Researcher: The target is a LysM domain-containing protein from an Acidobacteriota bacterium, possibly a single domain of it.

Target sequence: MPNPNLLEVGSQIVVPASVAPPRAPTKYTVGPGDTLWTIAQRQLHRSSCWSCIARANPELRDANLLHEGQVLLIPASCQP

Starting antibody Fv: VH: EVQLVESGGGLVQPGGSLRLSCAASGFTFSSNQMNWVRQAPGKGLEWVANIEQSESYTYYVDSVRGRFTISRDNAKNSLYLQMNSLRAEDTAVYYCARNSPPTSRYSPTTIDYWGQGTLVTVSS VL: DIQMTQSPSTLSASVGDRVTITCRASQSIDIQLAWYQQKPRKAPKLLIYKASTLQSGVPSRFSGSGSGTEFTLTISSLQPDDFATYYCQQSVDLPWTFGGGTKVEIK

Predicted complex (target, then binder):
Amino acid sequence: MPNPNLLEVGSQIVVPASVAPPRAPTKYTVGPGDTLWTIAQRQLHRSSCWSCIARANPELRDANLLHEGQVLLIPASCQP
Amino acid sequence: EVQLVESGGGLVQPGGSLRLSCAASGFTFSSNQMNWVRQAPGKGLEWVANIEQSESYTYYVDSVRGRFTISRDNAKNSLYLQMNSLRAEDTAVYYCARNSPPTSRYSPTTIDYWGQGTLVTVSS
Amino acid sequence: DIQMTQSPSTLSASVGDRVTITCRASQSIDIQLAWYQQKPRKAPKLLIYKASTLQSGVPSRFSGSGSGTEFTLTISSLQPDDFATYYCQQSVDLPWTFGGGTKVEIK
Repeated sequence: MPNPNLLEVGSQIVVPASVAPPRAPTKYTVGPGDTLWTIAQRQLHRSSCWSCIARANPELRDANLLHEGQVLLIPASCQP
Repeated sequence: EVQLVESGGGLVQPGGSLRLSCAASGFTFSSNQMNWVRQAPGKGLEWVANIEQSESYTYYVDSVRGRFTISRDNAKNSLYLQMNSLRAEDTAVYYCARNSPPTSRYSPTTIDYWGQGTLVTVSS
Repeated sequence: DIQMTQSPSTLSASVGDRVTITCRASQSIDIQLAWYQQKPRKAPKLLIYKASTLQSGVPSRFSGSGSGTEFTLTISSLQPDDFATYYCQQSVDLPWTFGGGTKVEIK
């Protein structure tokens, strides 16, 4: 007995995404010459994610440049 | 004042190799990210590679990844591009280009100075 | 990749004309857009960064505007020195990408 629902549904199988548990934010120590753009590229793999780092580190709103040795919280994920 | 002078271009057969150099002067070279940007004859601009102020972090357009290596020598104020496994589509003028230094942690930098370029021709 | 679309590809104009060039990004780039001028067999020269900020030494007849996905470069009164090709470029995400260029020619 054919299952016509299986044929119609077989073109789109929607399984809830297996979301890996959120990782805790990590710490990053600012190196010589770092900017939020370079840190975002290295740590979050997209330069535009600098905004996520800025939101995770609200003290940065009052600084001119990052200081070598400064510790930043890097969020586990980012949608810029 | 700021000067970037490329050299090392030339004619090479497909599958061959070339090494481009860029001599920098008039600024503190070690304070700037550096780029290679290319322009095929009669065509537009294509970003190729970037290197951060230290040699530790490099980035490439997908079409050259694994074939090209960007490097720098801050003591010699020099930028390099090692080009291996060259293809006809790599034919272009290659520009050495500097990113402006960061002015704040929120502002991205922009290419603000370009060299005059060196021509690479990949042809049988 | 963020695609940058420039229009027109070629533009004919006379000295004194107001010239407007458009650049569209395939996704938002906020204001992270630069404009370059390139003359034949010469390197590009930075005109405008952050969409609207004029680079030092660039004449005030050049201006830029826009944010998000739509940007313009305006030359308020075209001069003989302005016949060149103009490129936009986004600097938000790698690979950094350029528009296809707009050639401004004498009419």

Modeller: All structures and binding outcomes here are computed, not measured.

Researcher: Numbering each chain sequentially, take heavy-chain p.Glu52Asp/p.Arg105Leu with light-chain p.Asp93Asn. Is the effect on affinity positive, negative or null?

Modeller: The starting design has no reliable placement, so the old residues have no known partners. The predicted effect is negative. The variant is also unplaced, leaving no contacts to explain why.

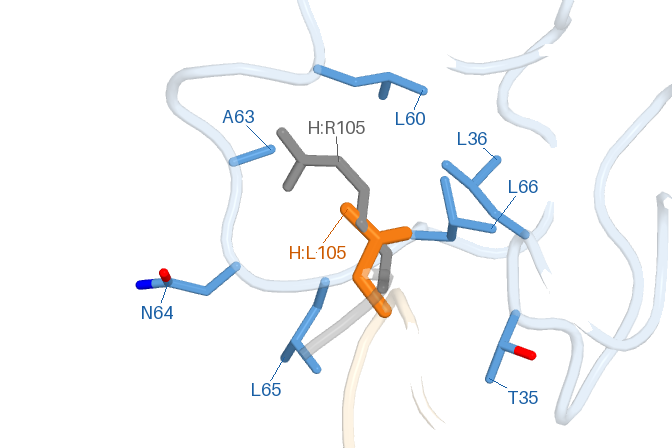
Heavy-chain p.Arg105Leu near target Leu36, Leu60 and Leu66, with the old side chain gray, the new one orange and target residues blue. The close-ups each come from a single predicted structure, whose polar contacts are dashed; some don't hold up in repeat predictions, and the text doesn't count them.

Researcher: Does heavy-chain p.Thr103Ser/p.Arg105Asp, in CDR-H3, improve recognition?

Modeller: Again the old contacts are unknown. No, predicted recognition worsens. The pair removes a methyl group and reverses a charge, but without a trustworthy pose neither can be blamed.

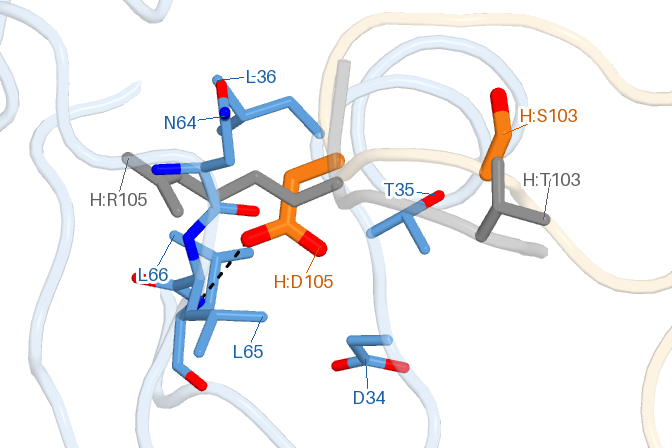
Heavy-chain p.Thr103Ser/p.Arg105Asp near target Asp34, Thr35 and Leu36, with the old binder laid onto the new pose.

Researcher: Is light-chain p.Val92Asn, in CDR-L3, deleterious to binding?

Modeller: The valine has no assignable partner. No, the mutation is predicted to be advantageous, and this variant becomes the template. The complex now has a credible pose, with the backbone of light-chain Asn92 hydrogen bonding to target Ser47. A polar residue probably suits this serine-bearing helix better than a branched hydrocarbon, though a backbone bond alone does not explain the preference.

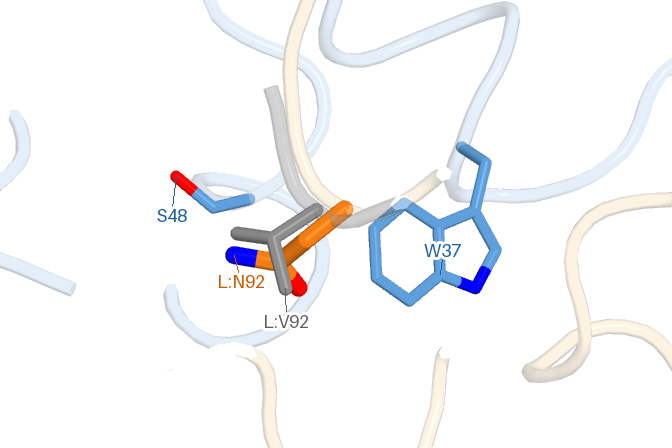
Light-chain p.Val92Asn beside target Trp37 and Ser48.

Researcher: How does heavy-chain p.Glu52Ala/p.Ser107Ala with light-chain p.Ser91Glu bind compared with the template?

Modeller: Heavy-chain Glu52, in CDR-H2, rests on target Thr38 and forms a salt bridge with target Arg42, while both serines graze target Trp37. The variant is predicted to bind far more weakly, with no dependable pose. Alanine cannot keep the salt bridge, and the new glutamate may crowd the target's tryptophan, but these effects cannot be separated.

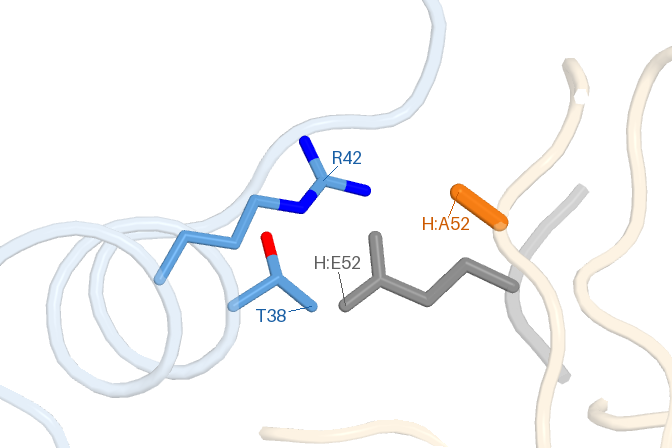
Heavy-chain p.Glu52Ala beside target Thr38 and Arg42.

Researcher: What is the effect of heavy-chain p.Glu52Tyr/p.Arg105Leu with light-chain p.Asn92Val?

Modeller: Heavy-chain Glu52 and light-chain Asn92 make the contacts just described. Heavy-chain Arg105 lies against target Leu60, Ala63 and Leu66, bonds to the backbone of Leu60 and Ala63, and pairs its own backbone with those of Leu36 and Asn64. The predicted effect is negative, and the placement becomes uncertain. Undoing the helpful asparagine could be enough, although the salt bridge partner goes too.

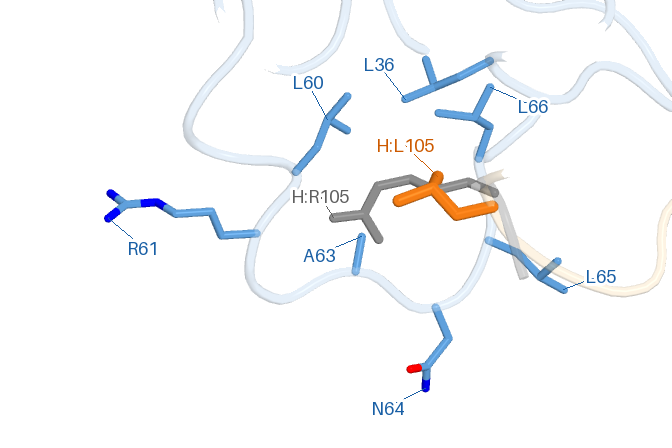
Heavy-chain p.Arg105Leu among target Leu36, Leu60, Ala63 and Leu66.

Researcher: Does heavy-chain p.Arg105Leu/p.Pro108Glu improve recognition?

Modeller: The arginine holds the target's leucine-rich patch, and the proline leans on target Trp37. No, predicted recognition worsens, and no firm pose emerges. Leucine lacks arginine's side-chain hydrogen bonds, and removing proline may loosen CDR-H3. Either could contribute.

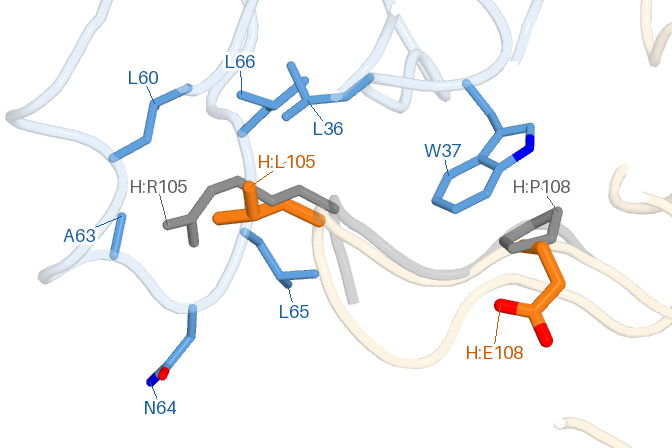
Heavy-chain p.Arg105Leu/p.Pro108Glu near target Leu36, Trp37 and Leu60.

Researcher: Is heavy-chain p.Glu52Ile/p.Arg105Phe deleterious?

Modeller: The glutamate pairs with target Arg42, and the arginine bonds to the target backbone at Leu60 and Ala63. Yes, it is predicted to be strongly deleterious, and the complex cannot be placed reliably. Neither hydrophobic side chain can make those polar interactions, which plausibly accounts for the loss.

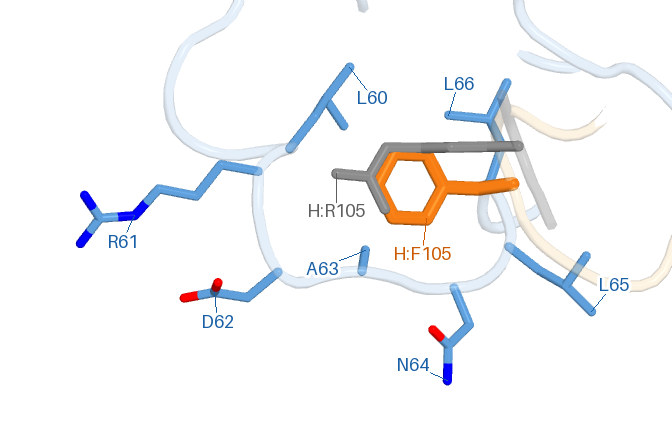
Heavy-chain p.Arg105Phe near target Leu60, Ala63 and Leu66, with the variant laid onto the earlier design's pose.

Researcher: How does heavy-chain p.Tyr106Trp compare with the template?

Modeller: The tyrosine sits against target Leu36 and Trp50, bonds to the backbone of Leu60, and uses its own backbone to bond to Trp37. Predicted binding is about the same, so the template stays. The tryptophan touches target Leu36 and Ala54 without those hydrogen bonds, while light-chain Asn92 gains a backbone pairing with target Ser48. The gains and losses seem to cancel.

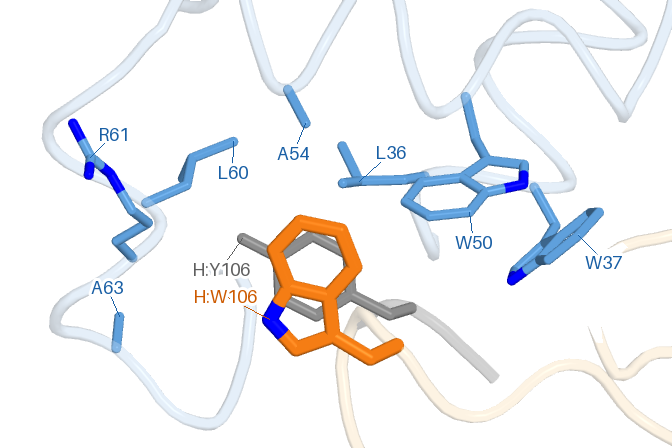
Heavy-chain p.Tyr106Trp among target Leu36, Trp50, Ala54 and Leu60.

Researcher: Is the effect of heavy-chain p.Pro108Tyr positive, negative or null?

Modeller: The proline's ring rests on target Trp37. The predicted effect is negative, with no convincing pose. Tyrosine can stack on tryptophan in principle, but here it may be too bulky or leave the loop less constrained.

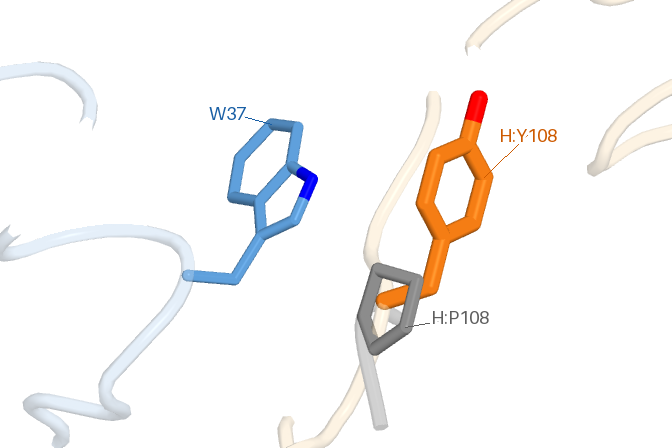
Heavy-chain p.Pro108Tyr beside target Trp37.

Researcher: Does heavy-chain p.Tyr59Val/p.Ser104Ala/p.Arg105Ile improve recognition?

Modeller: The tyrosine lies on target Gln41, the serine brushes target Thr35 and Asn64, and the arginine occupies the patch around target Leu60. No, predicted recognition worsens and the pose is unresolved. Valine's shorter reach or the loss of arginine's hydrogen bonds might be responsible.

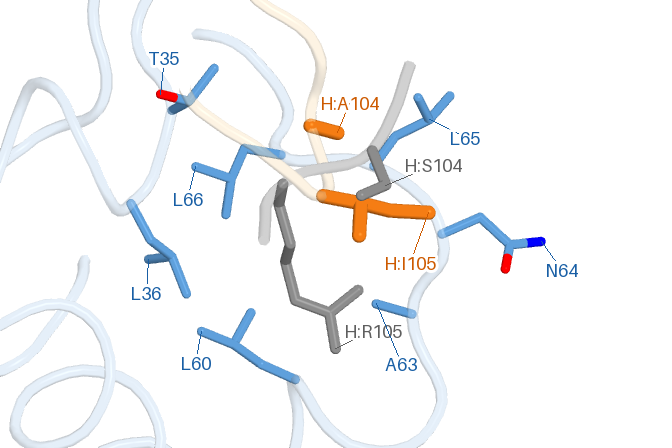
Heavy-chain p.Ser104Ala/p.Arg105Ile near target Thr35, Leu60 and Asn64.

Researcher: Is heavy-chain p.Tyr57Leu/p.Pro102Gly/p.Arg105His deleterious?

Modeller: The tyrosine covers target Arg42, the proline meets target Thr35, and the arginine sits by target Leu60. Yes, it is predicted to be severely deleterious, leaving no reliable placement. Glycine may make CDR-H3 too flexible, but an aromatic contact and arginine's reach are given up at the same time.

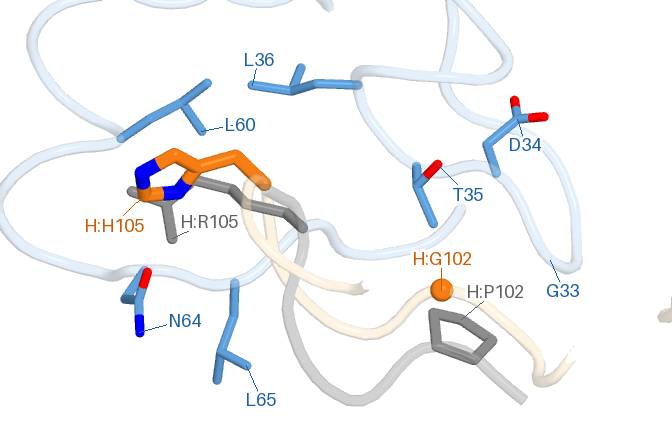
Heavy-chain p.Pro102Gly/p.Arg105His near target Gly33, Thr35 and Leu60.

Researcher: How does heavy-chain p.Arg105Leu/p.Pro108Glu/p.Thr109Pro bind compared with the template?

Modeller: The arginine bonds around target Leu60 and Ala63, the proline contacts target Trp37, and the threonine has no stable partner. The variant is predicted to bind far more tightly and becomes the template.

Heavy-chain Leu105 nestles among target Val30, Asp34, Thr35, Leu36, Leu60 and His67, keeping the backbone pairing with Leu36. Heavy-chain Glu108 and Pro109 both lie against target Trp37. Heavy-chain Pro102 moves from target Thr35 to Gly33, and heavy-chain Tyr106 loses its bond to target Leu60. Light-chain Asp30 reaches target Trp50, and light-chain Asn92 pairs with the backbone of target Ser48.

The same variant without p.Thr109Pro fared worse than the previous template, so the new proline makes the difference in this combination. It probably shapes the loop so that leucine can settle into a largely hydrophobic pocket. Its effect alone is unknown.

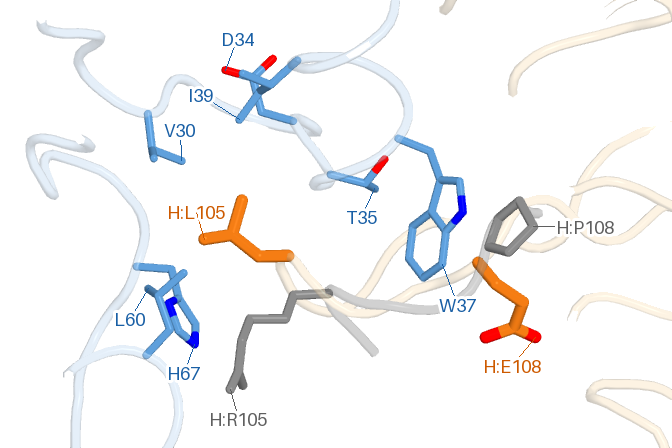
Heavy-chain p.Arg105Leu/p.Pro108Glu near target Val30, Thr35, Trp37 and Leu60.

Researcher: What is the effect of heavy-chain p.Leu105Tyr?

Modeller: The leucine fills that pocket by target Val30 and Leu36. The predicted effect is strongly negative, and the pose shifts. Tyrosine keeps target Leu36 and Leu60 but turns toward Arg61, Ala63 and Leu66, making backbone-directed hydrogen bonds much as arginine did. Heavy-chain Tyr106 loses its hold on target Leu36 and Leu60. The ring seems too large for the pocket, and its new bonds do not compensate.

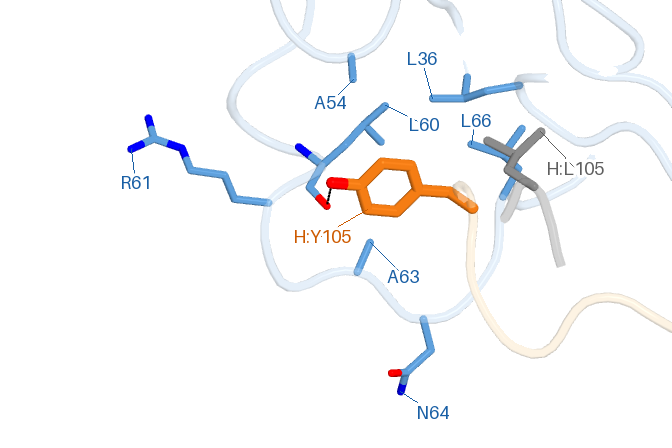
Heavy-chain p.Leu105Tyr among target Leu36, Leu60, Ala63 and Leu66.

Researcher: Does heavy-chain p.Tyr106Phe/p.Ser107Val with light-chain p.Asn92Val improve recognition?

Modeller: The tyrosine rests on target Leu36 and Leu60, and the serine skims target Thr35 and Trp37. The asparagine hydrogen bonds with target Ser47, Ser48 and Trp50. No, predicted recognition worsens greatly. Heavy-chain Phe106 meets target Leu36 and Trp50, heavy-chain Val107 only grazes target Trp37, and light-chain Val92 makes none of asparagine's bonds. Heavy-chain Leu105 also slides from target Val30 and Asp34 toward Ala63, Asn64 and Leu65. The lost bonds are a likely cause, consistent with the earlier preference for asparagine, though no mutation is isolated here.

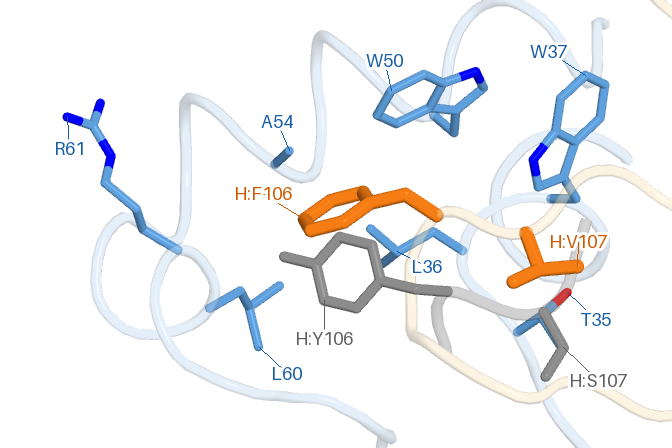
Heavy-chain p.Tyr106Phe/p.Ser107Val near target Leu36, Trp37 and Trp50.

Researcher: Is heavy-chain p.Tyr59Gln/p.Tyr106Val deleterious?

Modeller: The first tyrosine contacts target Gln41, and the second target Leu36 and Leu60. Yes, it is predicted to be highly deleterious. Heavy-chain Gln59 still reaches target Gln41, while heavy-chain Val106 touches target Leu36 and Trp50 but not Leu60. Heavy-chain Leu105 again leaves target Val30 and Asp34, and heavy-chain Glu52 comes off target Thr38. Valine may be too small to brace the loop, though the glutamine could share the blame.

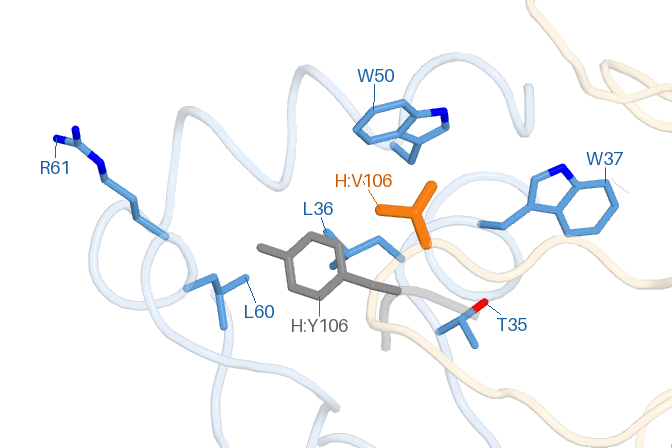
Heavy-chain p.Tyr106Val near target Leu36, Trp50 and Leu60.

Researcher: How does heavy-chain p.Tyr106Trp with light-chain p.Leu94Phe compare with the template?

Modeller: The tyrosine lies on target Leu36 and Leu60, and the leucine on target Gln41. The variant is predicted to bind more tightly and becomes the template. Heavy-chain Trp106 spans target Leu36, Trp50 and Leu60 and hydrogen bonds to the backbone of Leu60. Light-chain Phe94 stays on target Gln41, while heavy-chain Glu52 loses contact with target Thr38. The larger rings may fill the interface better. Tryptophan alone was neutral on an earlier template, so the gain could come from the phenylalanine, from tryptophan in the reshaped loop, or from both.

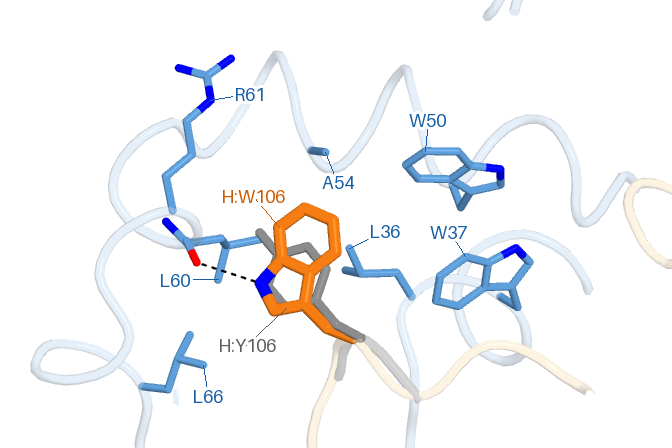
Heavy-chain p.Tyr106Trp among target Leu36, Trp50 and Leu60.

Researcher: Which design is best overall?

Modeller: That last variant, which has a confidently modelled interface and is predicted to bind far better than the start. It carries heavy-chain p.Arg105Leu/p.Tyr106Trp/p.Pro108Glu/p.Thr109Pro and light-chain p.Val92Asn/p.Leu94Phe.

Final sequence: VH: EVQLVESGGGLVQPGGSLRLSCAASGFTFSSNQMNWVRQAPGKGLEWVANIEQSESYTYYVDSVRGRFTISRDNAKNSLYLQMNSLRAEDTAVYYCARNSPPTSLWSEPTIDYWGQGTLVTVSS VL: DIQMTQSPSTLSASVGDRVTITCRASQSIDIQLAWYQQKPRKAPKLLIYKASTLQSGVPSRFSGSGSGTEFTLTISSLQPDDFATYYCQQSNDFPWTFGGGTKVEIK

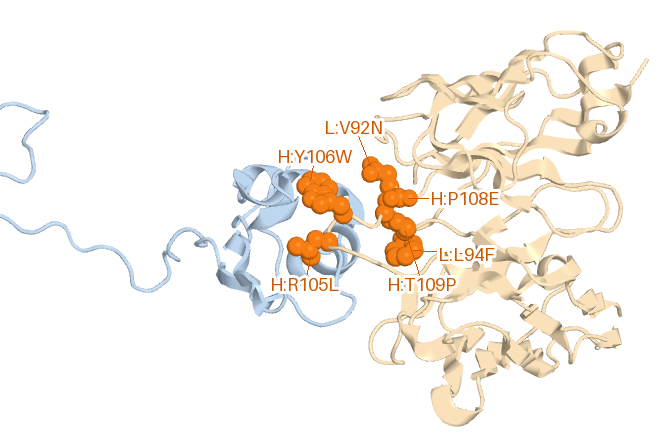
The whole final complex, with the target pale blue, the binder pale orange and side chains that differ from the start as orange spheres.

Researcher: What does this target want from a binder?

Modeller: The predictions favor a CDR-H3 fitted to the hydrophobic surface around target Leu36. That means leucine at heavy-chain 105, reaching target Val30, and a large aromatic at heavy-chain 106, spanning target Leu36, Trp50 and Leu60. Proline at heavy-chain 109 joins Glu108 against target Trp37, and the leucine pays off only in that combination.

They also favor a polar CDR-L3, with light-chain Asn92 bonding to target Ser47, Ser48 and Trp50, and light-chain Asp93 forming a salt bridge with target Arg46. Heavy-chain Glu52 and Tyr57 offer target Arg42 a negative charge and a ring, while heavy-chain Tyr59 and light-chain Phe94 cover target Gln41, though none of these four is tested alone.

Single mutations argue against valine at light-chain 92 and tyrosine at heavy-chain 105 or 108, each in the template tested. Combined mutations suggest, less firmly, avoiding a small residue at heavy-chain 106, glycine at heavy-chain 102 and the loss of heavy-chain Glu52.